# A nanobody against a bacterial N-acetyltransferase domain-containing protein

Target, a bacterial N-acetyltransferase domain-containing protein: MIDDKDIEIRVMVEADRFFFIRWLLDPDVLRWYPMNNLKEIEDASRMWLTYARMGAAYTMLYKGEVAGMTLIYLSPYEKLKHQALFPIIVDEKQRGKGLGTKLMHYMMHEAKHTHGISLLHLEVYEGNPAKRLYERLGFTEYGRHLKFFKEEGGKYRDKILMEISLDGRT

Starting nanobody: QVQLQESGGGLVQAGGSLRLSCKASGIDLSILRTTWYRQAPGKERELVALIYRDGVIHTVDSVKGRFTISRDNVQNTVYLEMNNLKPEDTAVYYCNAFRIVQLEHYWGQGTQVTVSS

Folding the sequences together gives this model.
């Protein structure tokens, strides 16, 4: 059981890109994300920093060590500003400690109260264990893109679409 | 009991400067996220700047380069130094302390900043 005092969550900073890139260079992690190579991972890390500048990308530390990151995809379009996608990544070595839940709760709180988001949605590949976390948090599946993703070795996976309303949540 | 007390507001001409203070009692700002918000008449409260426990800061683009947030751990006080003030900066400024893991907010009562043209 982790001690809540050992967790800090703050806006992402440039130095945090090191951990993002390191985690995604692990093929067992990268299989769940759309990036294919180091260039795409580096480009993603810089895109995350642009959201950090808007106060919408966050780094979690556990016992002083970077352990996870998330962001809220804020839309520039007025008609879409009430909703957002979000990605999340937790250091695989730190999984199984409830850190993903803590980071999700913080991100959902900030989405609603700082950024005016009333509808969060996500995309998760079939077989990704993170889906269980999203279900426990109250996300519900609303669709699938069949055979969206082709793995090495020829296996296809669906992309699962899930959402949660933040209305009435604290 | 937790209290946050803002001070340093007032009336200032455009181009001027003010330094807001948020002094805390009953809670230790050095281990919390502290945020300055502002609310102009008829508008929603908006984030201006914040400082995390480890000293990382975030400042919104509209005040970047003009406003600086800082913390004095000995005085248990967070500051907002506001320079090159503009009439659109006119608002009530609120201090907020936030326990990130527990998702608990503590609010001050606000201090008025009025920038005349």
């Amino acid at each position: 059981m982790i001690d809540d005092k050992d967790i800090e969550i703050r806006v992402m900073v440039e130095a945090d890109r090191f951990f993002f890139i390191r985690w995604l260079l692990d093929p067992d992690v990268l299989r769940w994300y759309p990036m294919n190579n180091l260039k795409e991972i580096e480009d993603a890390s810089r895109m995350w920093l642009t959201y950090a500048r808007m106060g919408a990308a966050y780094t979690m530390l556990y016992k002083g060590e970077v352990a996870g990151m998330t962001l809220i995809y804020l839309s520039p379009y007025e008609k879409l500003k009430h909703q957002a996608l979000f990605p999340i990544i937790v250091d695989e070595k730190q999984r199984g400690k409830g850190l993903g839940t803590k980071l999700m709760h913080y991100m959902m709180h900030e989405a609603k109260h700082t950024h005016g988001i009333s509808l969060l949605h996500l995309e998760v590949y079939e077989g990704n264990p993170a889906k269980r976390l999203y279900e426990r948090l109250g996300f519900t599946e609303y669709g699938r893109h069949l055979k969206f993703f082709k793995e090495e070795g020829g296996k296809y996976r669906d992309k699962i679409l899930m959402e949660i309303s933040l209305d009435g949540r604290t | 009991q937790v209290q946050l007390q803002e001070s340093g507001g007032g009336l200032v001409q455009a181009g001027g400067s003010l330094r807001l203070s948020c002094k805390a009692s009953g809670i230790d700002l050095s281990i919390l996220r502290t945020t300055w918000y502002r609310q102009a008449p008829g508008k929603e409260r908006e984030l201006v700047a914040l400082i995390y426990r480890d000293g990382v800061i975030h400042t919104v683009d509209s005040v970047k380069g003009r406003f600086t947030i800082s913390r004095d751990n000995v005085q248990n006080t967070v500051y907002l130094e506001m320079n090159n003030l503009k009439p659109e900066d006119t608002a009530v400024y609120y201090c907020n302390a936030f326990r990130i893991v527990q998702l608990e907010h503590y609010w001050g009562q606000g201090t008025q900043v009025t920038v005349s043209s």

The site combines a strand of the target, Ile7 to Val11, with a helix bearing Lys102, His105, Tyr106, His109 and Glu110. The nanobody's CDR2 lies along the strand and reaches the target's Met54 and Gly55. CDR3 spans strand and helix, and CDR1 meets the helix. Residues are numbered sequentially along each chain, not by an antibody scheme.

All structures and changes in binding here come from computation, not experiment. Each candidate is made from the best design so far and compared with it, and its mutation is dropped unless noted as kept.

## CDR1 and the CDR3 tip

The first candidate is Leu32Phe, at a CDR1 residue with no steady hold on the target. For this binder, the mutation is predicted to hinder binding. Phenylalanine makes no lasting contact either, so the contacts do not explain the loss.

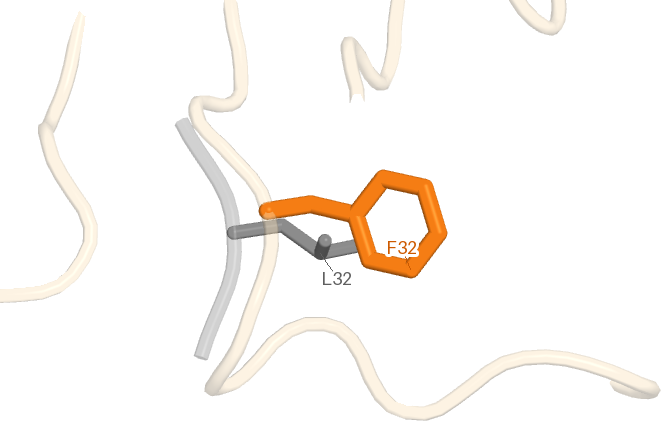
Leu32Phe has no target residue near enough to draw; close-ups show the old side chain in gray, the new in orange and target residues in blue. Dashes in these pictures mark polar contacts in a single prediction; the text counts only contacts that most of the models share.

Ile100Val shortens a CDR3 side chain that rests on the target's Ile9 and Tyr106. The variant is predicted to be affinity-lowering. Valine keeps both partners, but the binder's Arg53 loses its salt bridge to the target's Glu8 and now touches Lys5. The smaller side chain may fill this hydrophobic spot less well, shifting the neighbouring loop.

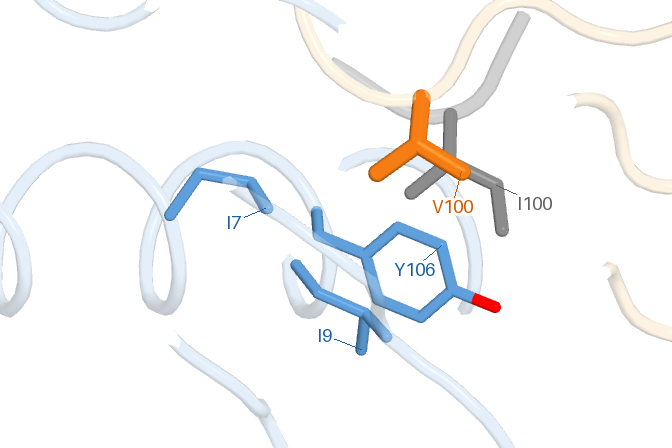
Ile100Val with the target's Ile7, Ile9 and Tyr106.

Val101Glu changes the next residue, which packs against the target's Asp4, Ile7 and Lys102. With it, the binder is expected to bind far less avidly. No reliable pose emerges. Although Lys102 offers an opposite charge, a carboxylate probably fits poorly between hydrophobic Ile7 and acidic Asp4.

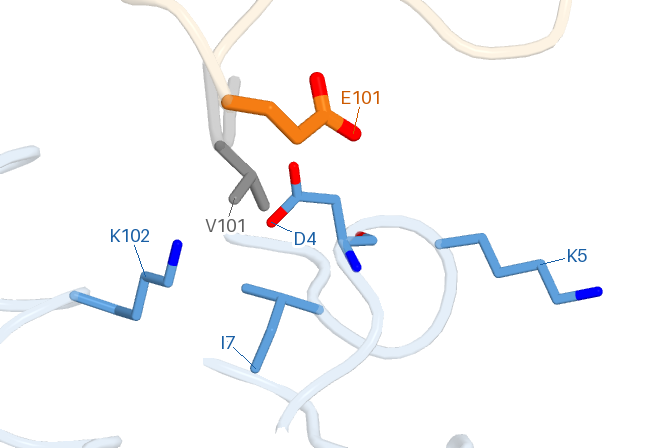
Val101Glu with the target's Asp4, Lys5, Ile7 and Lys102.

Ile100Leu moves the branch point of the side chain lying on the target's Ile9 and Tyr106. Relative to the best design so far, the modelled interaction is weaker. Leucine keeps those partners and adds Ile7 and Glu8. The binder's Val101 gains a backbone hydrogen bond to Asp4 but loses Ile7, and its Arg53 again touches Lys5. As both valine and leucine fall short, isoleucine's particular shape seems to matter more than extra contacts.

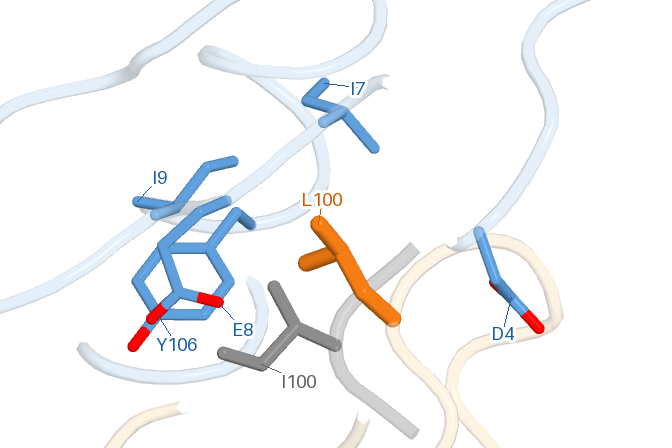
Ile100Leu with the target's Asp4, Ile7, Glu8, Ile9 and Tyr106.

## CDR2 and the target strand

Tyr52Arg replaces a ring that lies across the target's Ile9, Arg10 and Val11 and hydrogen-bonds to the Val11 backbone. The variant is predicted to lose much of its affinity. Its placement on the target becomes uncertain. Arginine likely cannot reproduce the ring's packing, and it brings a positive charge near Arg10.

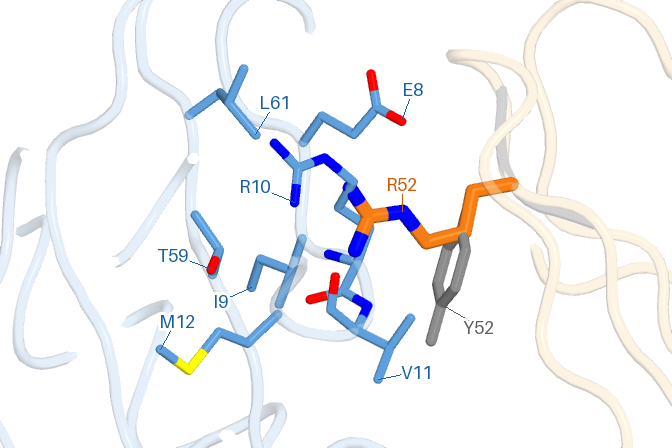
Tyr52Arg, overlaid on the earlier pose, with the target's Glu8 to Met12, Thr59 and Leu61.

Asp54Thr alters a residue with mixed contacts. The aspartate forms a salt bridge with the target's Arg10 and a backbone hydrogen bond to Glu8, but it also presses its negative charge against that glutamate. In the variant, predicted recognition of the target is improved. Threonine packs on Glu8 and Arg10 with neither polar bond, suggesting that relief from repulsion outweighs their loss. Asp54Thr is kept in the best design so far.

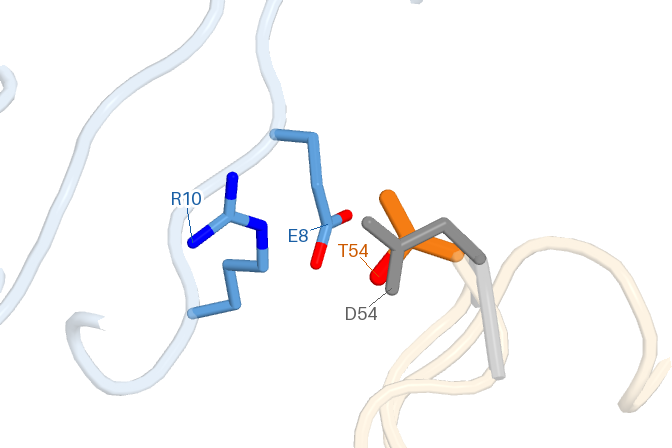
Asp54Thr with the target's Glu8 and Arg10.

## Around the acidic residues

Gln102Arg changes a CDR3 residue that, in the updated design, hydrogen-bonds to the target's Asp4. For this binder, it is computed to be roughly binding-neutral. Arginine makes a salt bridge with Asp4, while the binder's Arg53 loses a hydrogen bond to the target's Lys5 backbone. The two may cancel, or the new charge pair may be worth little in competition with water.

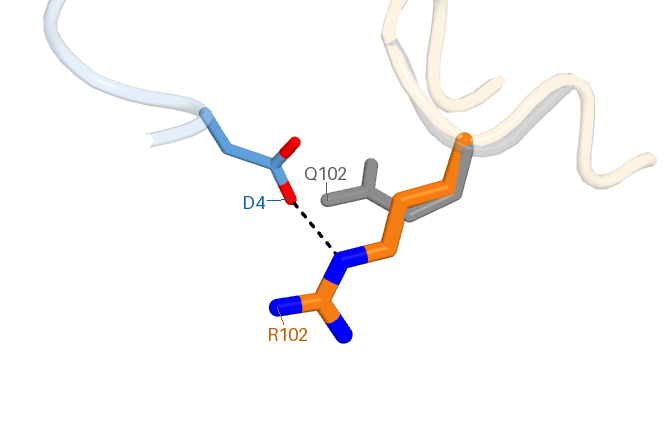
Gln102Arg with the target's Asp4.

Thr54Trp puts a large ring where threonine sits against the target's Glu8 and Arg10. The prediction marks it as strongly affinity-lowering. The complex has no dependable arrangement, plausibly because the indole is too bulky for this spot on the strand.

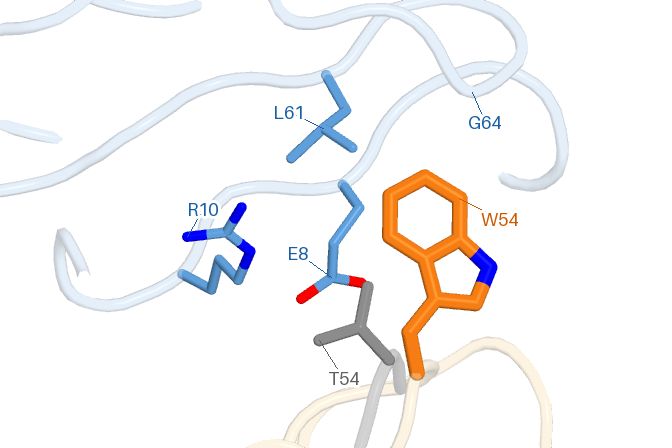
Thr54Trp with the target's Glu8, Arg10, Leu61 and Gly64.

Arg33Tyr replaces the CDR1 arginine that forms a salt bridge with the target's Glu110 and a hydrogen bond with Tyr106. The modelled binder may well bind much less avidly. It finds no convincing pose. Tyrosine can donate a hydrogen bond, but it lacks the charge that probably anchors this loop to Glu110.

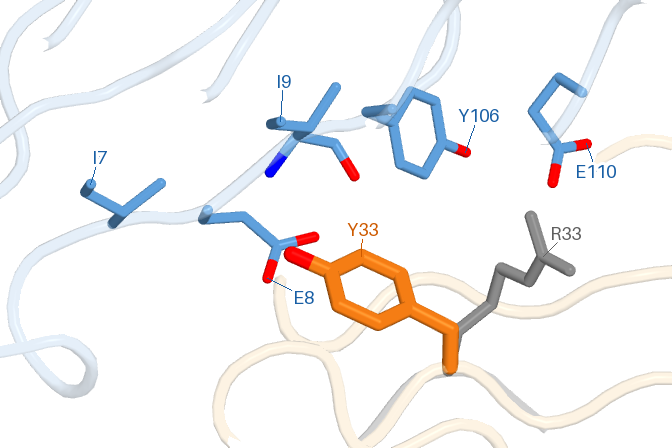
Arg33Tyr, overlaid on the earlier pose, with the target's Ile7, Glu8, Ile9, Tyr106 and Glu110.

Arg33Gly removes the side chain that reaches the target's Tyr106 and Glu110 altogether. Relative to the best design so far, the predicted interaction is far weaker. Again the docking is uncertain. Failure with both a large residue and the smallest points to the lost arginine contacts, not simply to crowding.

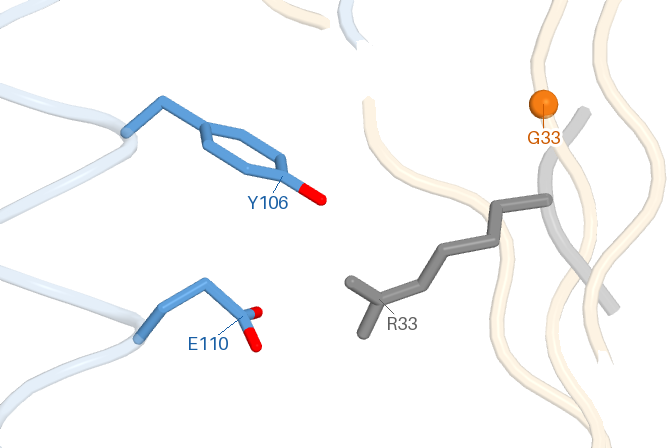
Arg33Gly with the target's Tyr106 and Glu110.

## CDR3 and the target helix

Phe98Gln puts a polar amide in place of a ring that packs against the target's Tyr106 and His109. The variant is expected to lose a great deal of affinity. No trustworthy complex results, which suggests that this position needs a nonpolar side chain.

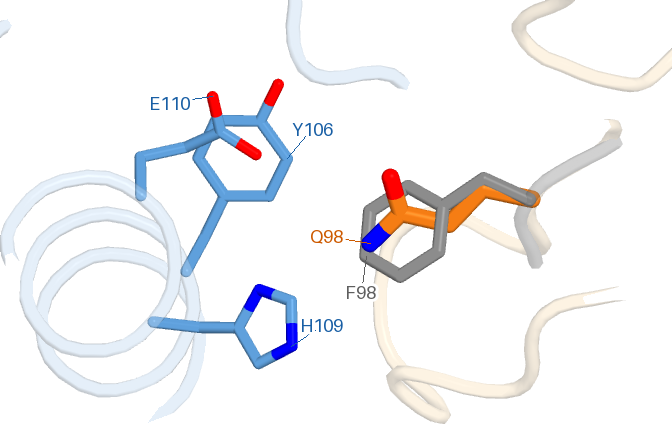
Phe98Gln with the target's Tyr106, His109 and Glu110.

Phe98Leu swaps the same ring, beside the target's Tyr106 and His109, for a smaller aliphatic group. Computed recognition of the target is better than in the best design so far. Leucine only grazes Tyr106, His109 and Glu110, but the binder's Leu103 now packs on Tyr106 and the binder's His105 on His109. Leucine may preserve the hydrophobic character that glutamine lacks while letting its neighbours settle against the helix. Phe98Leu is carried forward alongside Asp54Thr.

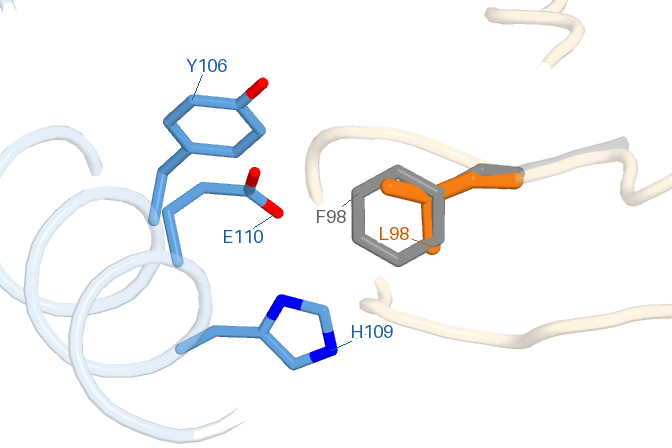
Phe98Leu with the target's Tyr106, His109 and Glu110.

## The CDR2 face

His58Thr shrinks a binder residue that leans on the target's Met54 and Gly55. For this binder, the mutation is predicted to hinder binding. Threonine loses both contacts and just brushes Val11, so it is probably too short to bridge the gap.

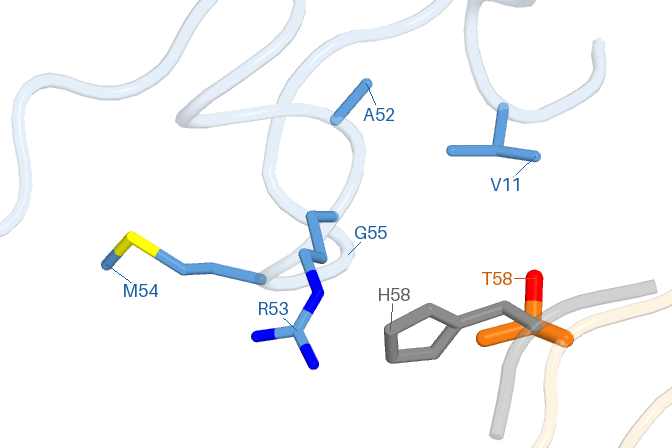
His58Thr with the target's Val11, Ala52, Arg53, Met54 and Gly55.

Tyr52Asp removes the ring covering the target's Ile9, Arg10 and Val11. By now this tyrosine hydrogen-bonds to Tyr106 as well as to the Val11 backbone. The variant is modelled as sharply affinity-lowering. Aspartate packs only on Arg10 and sits near the like charge of Glu8. The binder's His58 gains hydrogen bonds to the backbone of the target's Arg53 and Gly55, and its Ile100 touches Glu8, but these apparently cannot make up for the missing ring.

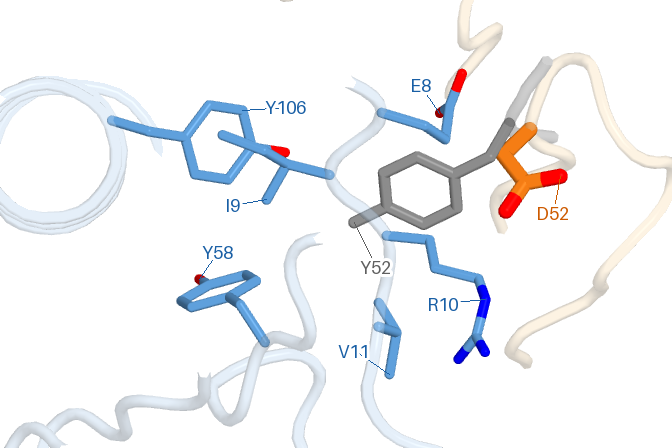
Tyr52Asp with the target's Glu8 to Val11, Tyr58 and Tyr106.

Tyr52Phe takes only the hydroxyl from the residue that covers the strand and bonds to the target's Val11 and Tyr106. The binder is expected to bind about as avidly as before. Phenylalanine retains the packing on Ile9, Arg10 and Val11 without either hydrogen bond. Set beside arginine and aspartate, this suggests that the aromatic ring supplies most of the position's value. Tyrosine stays.

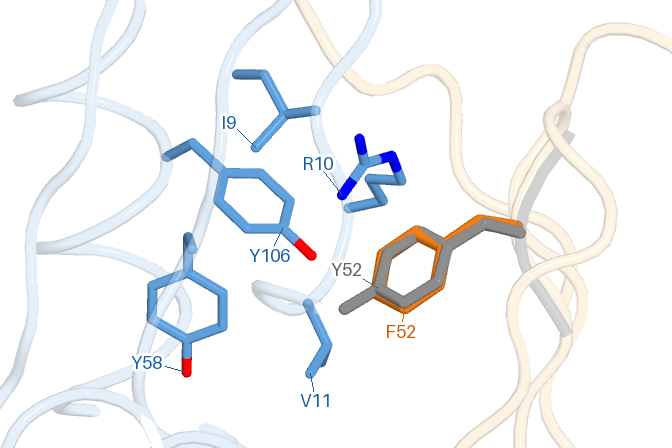
Tyr52Phe with the target's Ile9, Arg10, Val11, Tyr58 and Tyr106.

## Both sides of the helix contact

Arg33Leu offers a hydrophobic side chain in place of the binder's polar links to the target's Tyr106 and Glu110. The computed interaction is much weaker than in the best design so far. The pose is unresolved, consistent with leucine's inability to make either bond.

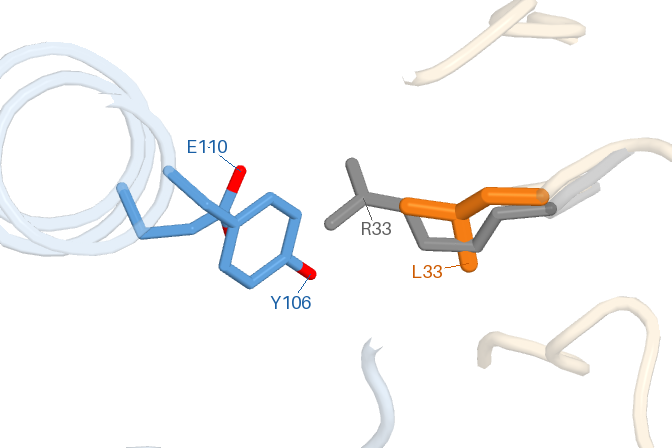
Arg33Leu, overlaid on the earlier pose, with the target's Tyr106 and Glu110.

Arg33Tyr comes up again, now with Leu98 in the binder and the arginine still bonded to the target's Tyr106 and Glu110. The variant is predicted to lose much of its affinity. As before, it has no reliable pose, so the apparent need for arginine survives the change in CDR3.

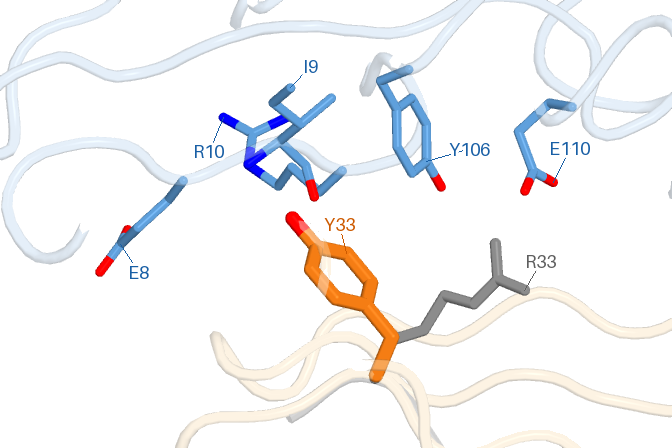
Arg33Tyr in the Leu98 design, overlaid on the earlier pose, with the target's Glu8, Ile9, Arg10, Tyr106 and Glu110.

Leu103Asp puts a charge on a CDR3 residue that packs against the target's His105, Tyr106 and His109. Predicted recognition is far poorer than in the best design so far. The binder cannot be placed with confidence. A short carboxylate probably covers these rings badly and is costly to withdraw from water.

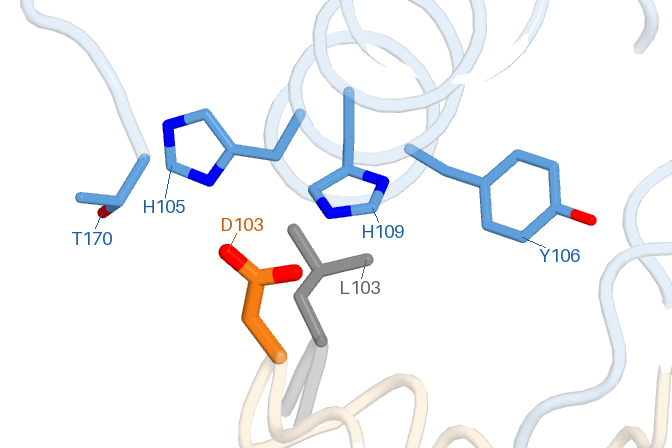
Leu103Asp with the target's His105, Tyr106, His109 and Thr170.

## What this target wants

The best design overall carries Asp54Thr + Phe98Leu. It is predicted to bind far better than the starting nanobody, with a confidently modelled interface.

Final nanobody: QVQLQESGGGLVQAGGSLRLSCKASGIDLSILRTTWYRQAPGKERELVALIYRTGVIHTVDSVKGRFTISRDNVQNTVYLEMNNLKPEDTAVYYCNALRIVQLEHYWGQGTQVTVSS

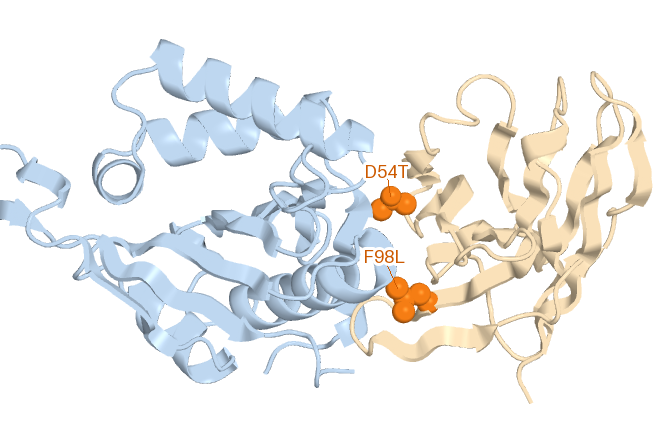
The final complex, with the target in pale blue, the binder in pale orange and the side chains of Asp54Thr + Phe98Leu as orange spheres.

Along the target's strand, the predictions favor an aromatic ring at binder position 52, either tyrosine or phenylalanine, over Ile9 to Val11. They prefer small, neutral threonine at 54, beside Glu8 and Arg10, and histidine over threonine at 58, where it reaches Met54 and Gly55.

At the helix, they favor the binder's Arg33, paired with Glu110 and Tyr106, over every replacement tried. CDR3 does best with aliphatic side chains: isoleucine at 100 between the target's Ile9 and Tyr106, valine at 101 against Ile7, leucine at 103 on the helix rings, and leucine at 98, which seems to leave its neighbours room to pack.

The predictions argue against charge at binder positions 52, 101 and 103, a polar side chain at 98, aspartate or a bulky ring at 54, and phenylalanine at 32. Adding a salt bridge from position 102 to the target's Asp4 brings no clear computed gain.